Mutating a nanobody against a RelE/StbE toxin

The target was the RelE/StbE replicon stabilization toxin: MATYTIDFKASVEKDLRKVPKDRLPVILEKIEELAEVPLPSDSKKLSGAEHLYRVRVGDYRIIYEVVNKTNTVTIFYVRNRRSAYRGL

The starting nanobody, numbered sequentially along its chain, was: QLQLVESGGGLVQAGGSLRLSCTASGRAPMMGWFRQGPGKEREFVALISRRGSIKYYADSVKGRFTISRDNAKNTLYLQMNSLKSEDTAVYYCAAWLNMRGVDYHEEYWGKGTRVTVSS

Computed backbone of the complex, before any changes:
Amino acid sequence: MATYTIDFKASVEKDLRKVPKDRLPVILEKIEELAEVPLPSDSKKLSGAEHLYRVRVGDYRIIYEVVNKTNTVTIFYVRNRRSAYRGL
Amino acid sequence: QLQLVESGGGLVQAGGSLRLSCTASGRAPMMGWFRQGPGKEREFVALISRRGSIKYYADSVKGRFTISRDNAKNTLYLQMNSLKSEDTAVYYCAAWLNMRGVDYHEEYWGKGTRVTVSS
Repeated sequence: MATYTIDFKASVEKDLRKVPKDRLPVILEKIEELAEVPLPSDSKKLSGAEHLYRVRVGDYRIIYEVVNKTNTVTIFYVRNRRSAYRGL
Repeated sequence: QLQLVESGGGLVQAGGSLRLSCTASGRAPMMGWFRQGPGKEREFVALISRRGSIKYYADSVKGRFTISRDNAKNTLYLQMNSLKSEDTAVYYCAAWLNMRGVDYHEEYWGKGTRVTVSS
């Protein structure tokens, strides 16, 4: 039983500033849950993007990587569903 | 049902420090601080996750304020250092309770504690 470390890519700070403040609590709680269960039943592997996954929180998608060797979940993006996969 | 009671507000000199507390009547997953300054809309200050592993701050307070929690006491804290006159506001404790299978459904707010920062 391993608890993963959560790491944020630098771009995530900018993503979180765009999130309405009433949605931030739900998004951050979902991210913390990934430390305990990195691949929950609602996660999906992104085709065409090796080792990237996404989970949903309302209209938002959390795009992340799981690195089992270092027990790390790295958050890449927090985006509205309409733009979630741009540049991937 | 969840009650939130803030304390620790008061008058403090610029450059000084103050620690706010918020005692919750039960367990709350996400908790945070908001504030409302004179003539302004309520603004976000800081959020902390259930286990305290994720903390998120407004740019205006980053590096000066520290959010923390003691889950054994159901208490949320805000350590405010290097206070400025711009930090003068009523500070509100907030909590969000998840319901399984849904987004945050319930949000709870305290009545606030006043912080006044003098020159």

All structures and effects on binding described here were computed, and none was measured in an experiment.

The first candidate carried Y104A, and its predicted effect on binding was neutral. Neither the binder's Tyr104 nor the alanine that replaced it made steady contact with the target, so removing the ring apparently cost nothing. The starting design remained the incumbent, the best design so far.

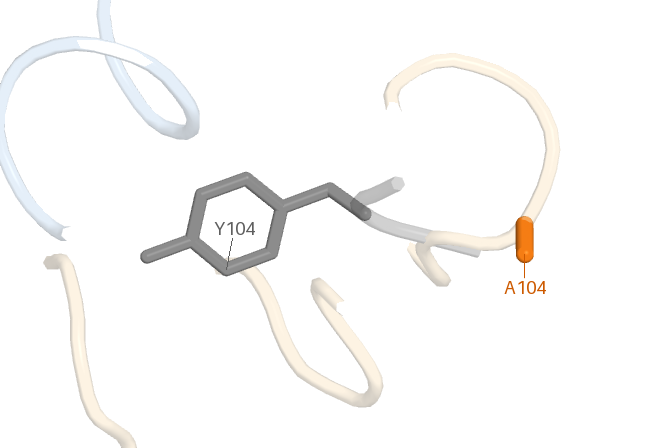
Y104A is shown with the old side chain gray and the new one orange, and no target residue (otherwise blue) is near enough to draw. The close-ups each come from a single predicted structure, whose polar contacts are dashed; only those that persist from model to model count as bonds in the text.

The second candidate carried W96Y, and the modelled outcome for engagement of the target was an improvement. The binder's Trp96 had rested against the target's Pro25, and tyrosine did the same. Aromatic faces pair well with proline rings, but the unchanged contact did not explain why the smaller aromatic was preferred. W96Y was carried forward.

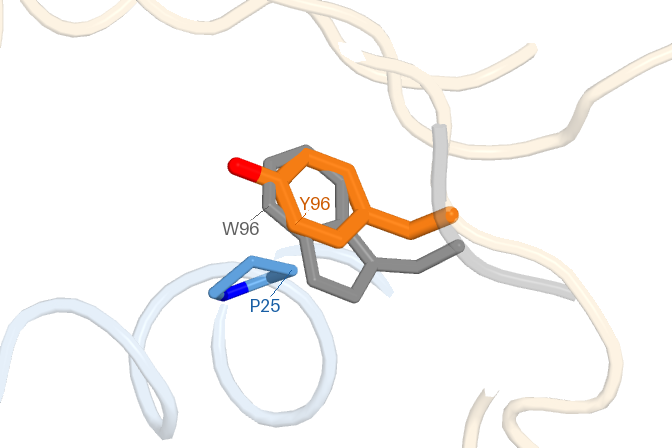
W96Y is shown beside the target's Pro25.

Following S49T/R51L/S53L, predicted affinity increased over the incumbent. The binder's Thr49 kept serine's hydrogen bond to the target's Glu32 and also reached its Leu28. Leu51 gave up arginine's salt bridge to the target's Glu36 but still lay against Glu32 and Glu36, while Leu53 added packing against Glu32. Both leucines retained backbone hydrogen bonds to that glutamate. The binder's Gly52 gained one too, and its His105 met the target's Pro25.

More nonpolar contact around a preserved polar anchor may have helped, although this candidate could not separate the mutations. All three were kept.

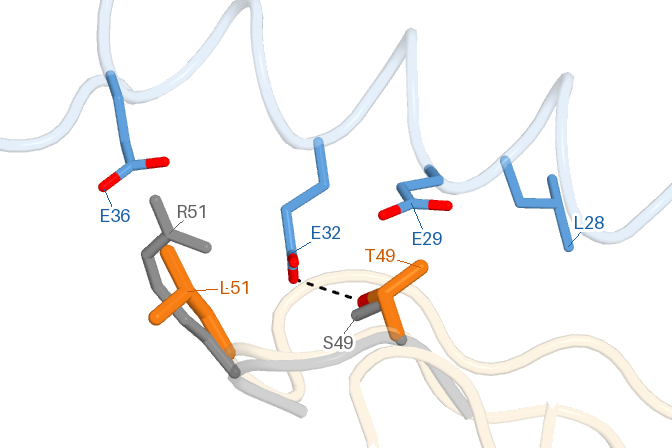
R51L and S49T are shown with the target's Leu28, Glu29, Glu32 and Glu36.

The Y104I candidate looked, in the model, like neither a better nor a worse binder than the incumbent. Isoleucine, like tyrosine, only grazed the target's Arg23, leaving little for a change of shape to affect. Tyr104 stayed in the binder.

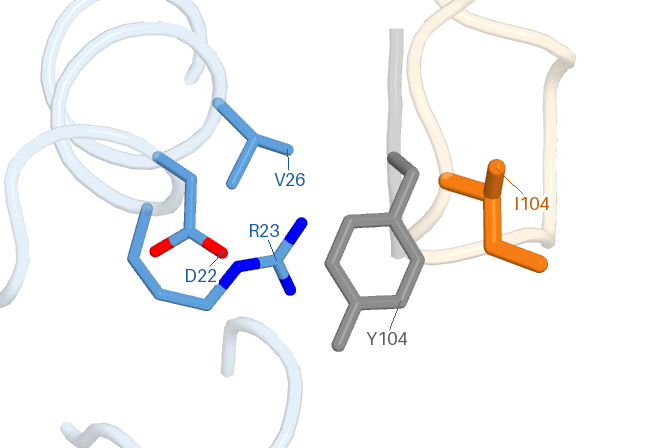
Y104I is shown near the target's Asp22, Arg23 and Val26.

The computed effect of the reversion T49S on binding was neutral. Serine lost the contact with the target's Leu28 but still touched and hydrogen-bonded to Glu32. Threonine's methyl group thus seemed dispensable, which suggested that the earlier gain owed more to one or both new leucines. The incumbent kept Thr49.

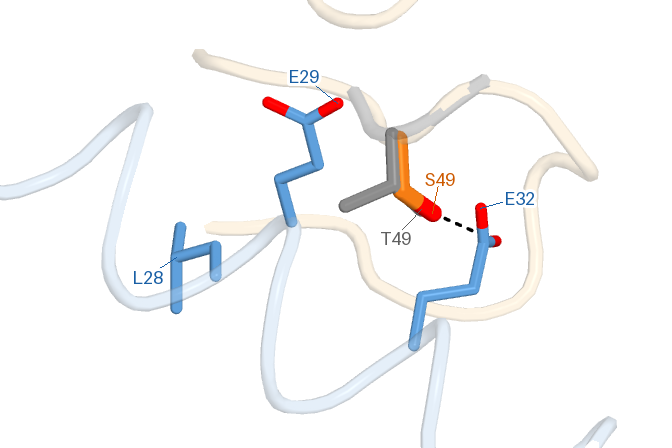
T49S is shown with the target's Leu28, Glu29 and Glu32.

For T49I/Y56F/D103P, the predicted outcome was a large loss of engagement. In the incumbent, Thr49 hydrogen-bonded to the target's Glu32, Tyr56 lay against its Leu16, Leu24 and Leu28, and Asp103 made a backbone hydrogen bond with its Arg23. The candidate could not be placed reliably on the target, so its contacts were unknown. Isoleucine and phenylalanine each removed a hydroxyl, and proline constrained the backbone; any of these could have contributed. The mutations were discarded.

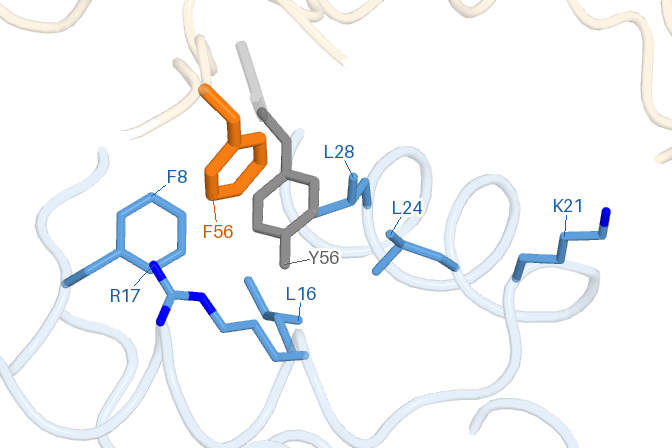
Y56F is shown with the target's Phe8, Leu16, Arg17, Lys21, Leu24 and Leu28.

Following Y56R, predicted affinity was maintained. Arginine still touched the target's Leu16 and Leu28, though no longer Leu24, and formed a salt bridge with Glu13 while approaching the like-charged Arg17. The binder's Phe44 and Leu47 lost their respective contacts with the target's Lys21 and Pro25. Gains and losses plausibly cancelled, and the incumbent retained Tyr56.

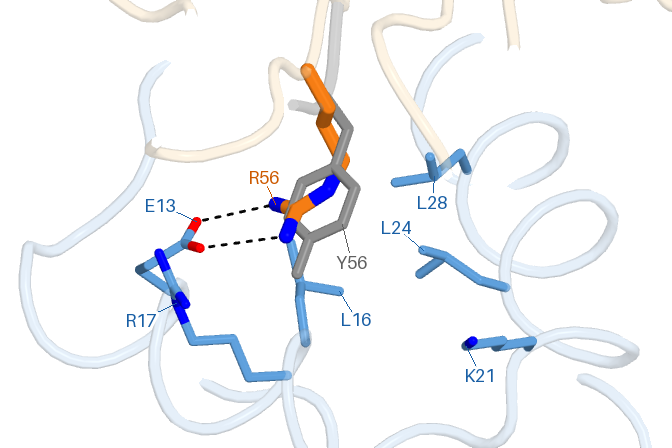
Y56R is shown with the target's Glu13, Leu16, Arg17, Lys21, Leu24 and Leu28.

The Y96D candidate was predicted to be a worse binder than the incumbent. Aspartate made no lasting contact where tyrosine had covered the target's Pro25. The binder's Leu47 and His105 also left Pro25, and its Met30 left the target's Leu28, although Thr49 and Met99 of the binder picked up the target's Glu29. A short, charged side chain was probably a poor partner for the nonpolar proline ring. Y96D was dropped.

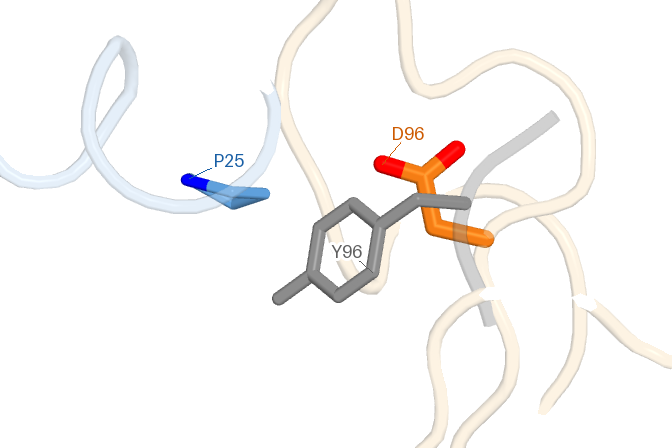
Y96D is shown beside the target's Pro25.

The modelled effect of Y104H on binding was neutral. Tyrosine had brushed the target's Arg23, whereas histidine had no steady partner. The binder's Met99 gained contact with the target's Pro25, Val26 and Glu29 as the binder's His105 withdrew from Pro25. This rearrangement brought no evident advantage, and the incumbent stood.

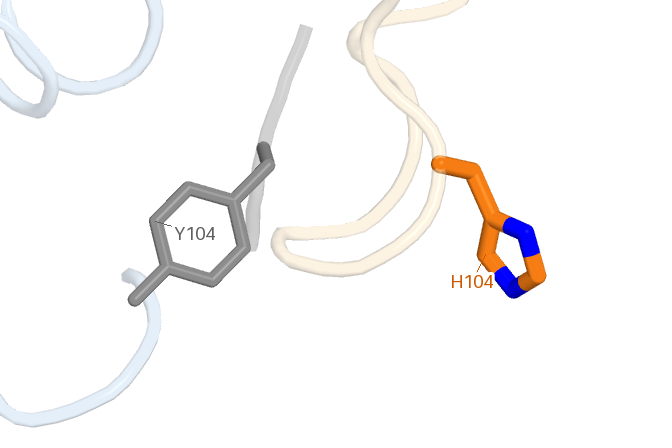
Y104H is shown with no target residue close enough to draw.

The computed outcome of L51N/Y96R/D103E for engagement was a loss. The binder's Asn51 kept the backbone hydrogen bond and packing with the target's Glu32 but no longer reached Glu36. Its Arg96 only skimmed the target's Pro25, and its Glu103 lost the backbone hydrogen bond to the target's Arg23. Among other shifts, the binder's Arg50 lost its salt bridge to Glu36. Weaker coverage of Pro25 echoed Y96D, but no single mutation could be blamed, and none was kept.

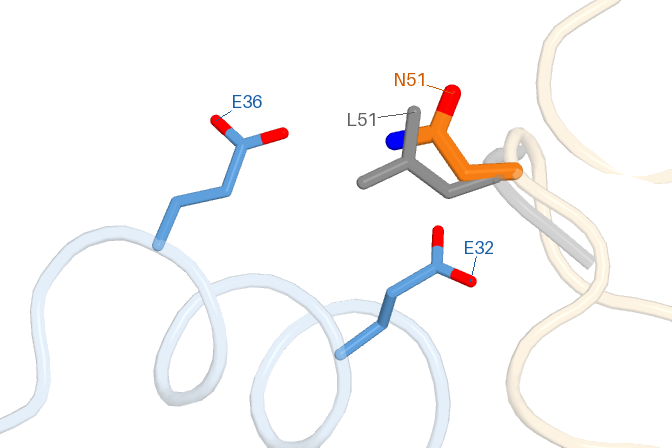
L51N is shown with the target's Glu32 and Glu36.

Following M30A, predicted affinity increased. The binder's Met30 had touched the target's Pro25, Leu28 and Glu29. Alanine gave up Leu28, kept the others and gained a backbone hydrogen bond to Glu29. The binder's Thr49 also reached Glu29, while its His105 lost Pro25. A smaller side chain may have let the backbone settle closer to the target helix. This candidate became the incumbent.

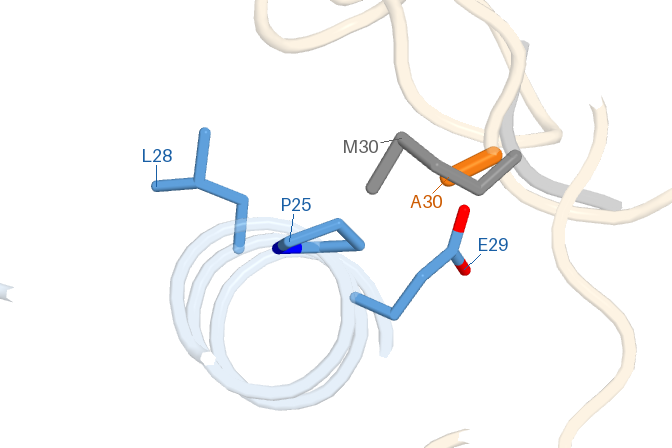
M30A is shown with the target's Pro25, Leu28 and Glu29.

The L47H/T49N/Y56K candidate looked, by prediction, like a far worse binder than the incumbent. The binder's Leu47 and Tyr56 had together covered the target's Leu16, Leu24, Pro25 and Leu28, while its Thr49 had hydrogen-bonded to the target's Glu32. No dependable arrangement of the new complex emerged. Polar groups over a hydrophobic patch could have been costly, as could the change beside Glu32. All three mutations were rejected.

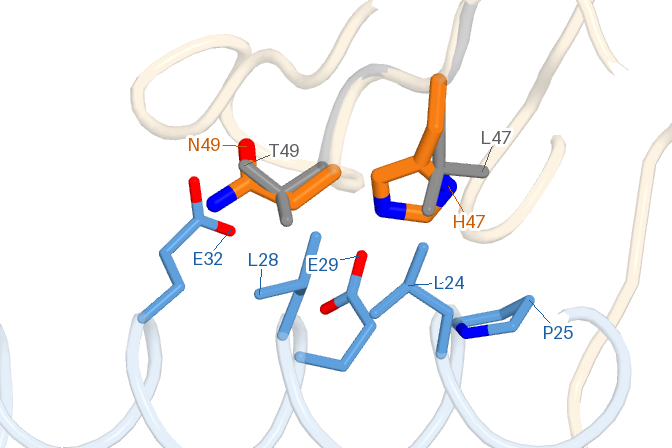
T49N and L47H are laid onto the incumbent's pose beside the target's Leu24, Pro25, Leu28, Glu29 and Glu32.

The predicted effect of G101A on binding was neutral. The binder's Gly101 had made only glancing contact with the target's Val26, and alanine made none that persisted. The binder's Leu47 also lost touch with the target's Leu28, without apparent cost. Glycine was retained.

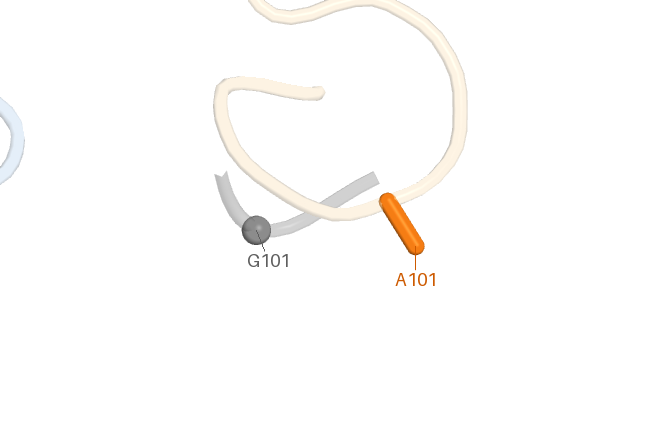
G101A is shown with no target residue close enough to draw.

For L47I/I54N/Y56R, the modelled outcome was a large loss of engagement. The binder's Ile54 had nestled among the target's Phe8, Leu28, Ile31 and Glu32, which asparagine scarcely reached. Ile47 held the target's Pro25 but not Leu24 or Leu28, and Arg56 formed a salt bridge to the target's Glu13 while keeping only Leu28 of tyrosine's partners. New contacts from the binder's Pro29 to the target's Glu29, and from its Asp103 to the target's Gly58 backbone, did not compensate.

Because Y56R alone had been neutral in an earlier incumbent, reduced hydrophobic packing at binder positions 47 and 54 was a plausible cause, though the mutations may have acted together. The incumbent was unchanged.

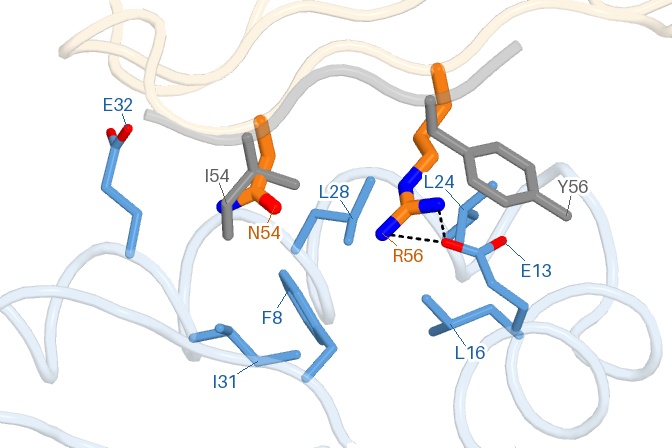
Y56R and I54N are shown with the target's Phe8, Glu13, Leu16, Leu24, Leu28, Ile31 and Glu32.

Following L51W, computed affinity was maintained. Tryptophan preserved leucine's backbone hydrogen bond and packing with the target's Glu32, but lost contact with Glu36, as did the binder's Arg50. This suggested that Glu36 was a less important partner. The binder kept Leu51.

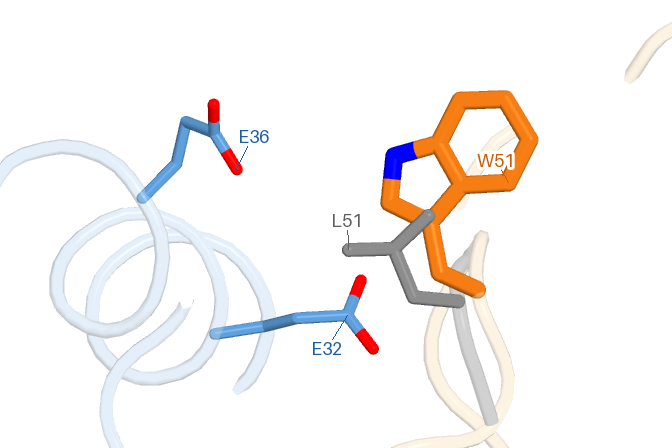
L51W is shown with the target's Glu32 and Glu36.

The T49N candidate looked, in the model, like a far worse binder than the incumbent. The binder's Thr49 had fitted against the target's Leu28, Glu29 and Glu32 and hydrogen-bonded to the last; with asparagine, no trustworthy binding mode was found. Since serine had been tolerated, the site probably required a small hydroxyl side chain, whose geometry a longer amide could not match. This mutation might also have been enough to undo L47H/T49N/Y56K. It was discarded.

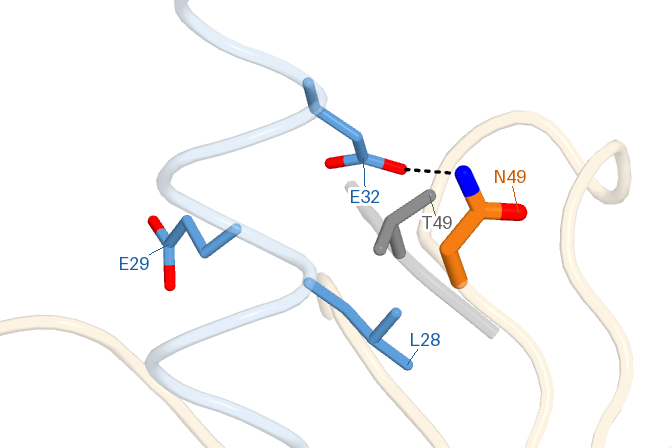
T49N is shown with the target's Leu28, Glu29 and Glu32.

The best design overall carried M30A/S49T/R51L/S53L/W96Y, had a confidently modelled interface and was predicted to bind far better than the start. Its sequence was: QLQLVESGGGLVQAGGSLRLSCTASGRAPAMGWFRQGPGKEREFVALITRLGLIKYYADSVKGRFTISRDNAKNTLYLQMNSLKSEDTAVYYCAAYLNMRGVDYHEEYWGKGTRVTVSS

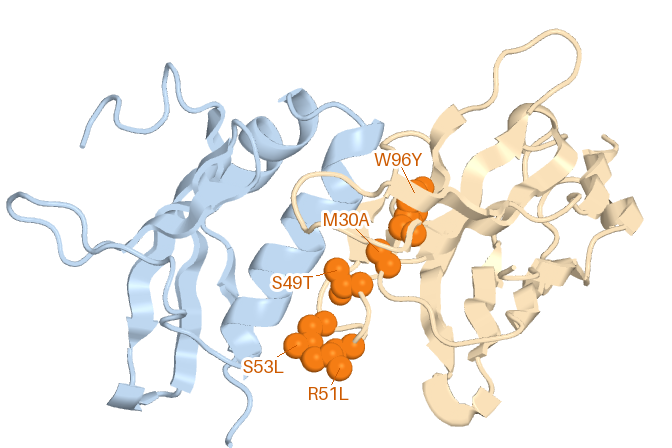
The final complex is shown with the target pale blue, the binder pale orange and the side chains that differ from the start as orange spheres.

Taken together, the predictions favored a binder that gripped the target's helical surface from Leu24 to Glu32. Glu32 was the polar anchor, held by a small hydroxyl residue, threonine or serine, at binder position 49 and by backbone hydrogen bonds from positions 50 to 53. Leucines at 51 and 53 suited that loop, though they were introduced together. The predictions also favored an aromatic ring at binder position 96 over the target's Pro25, with tyrosine ahead of tryptophan, and a small alanine at binder position 30 beside the target's Glu29.

The binder's Leu47, Ile54 and Tyr56 covered the hydrophobic patch around the target's Leu28. Arginine was tolerated at 56 on its own, while the case for leucine at 47 and isoleucine at 54 rested on their contacts and on combined mutations. Changes at binder positions 101 and 104 made little predicted difference. The changes to avoid were asparagine, and possibly other larger residues, at 49, a charged residue in place of the ring at 96, and several polar substitutions at once over the hydrophobic patch.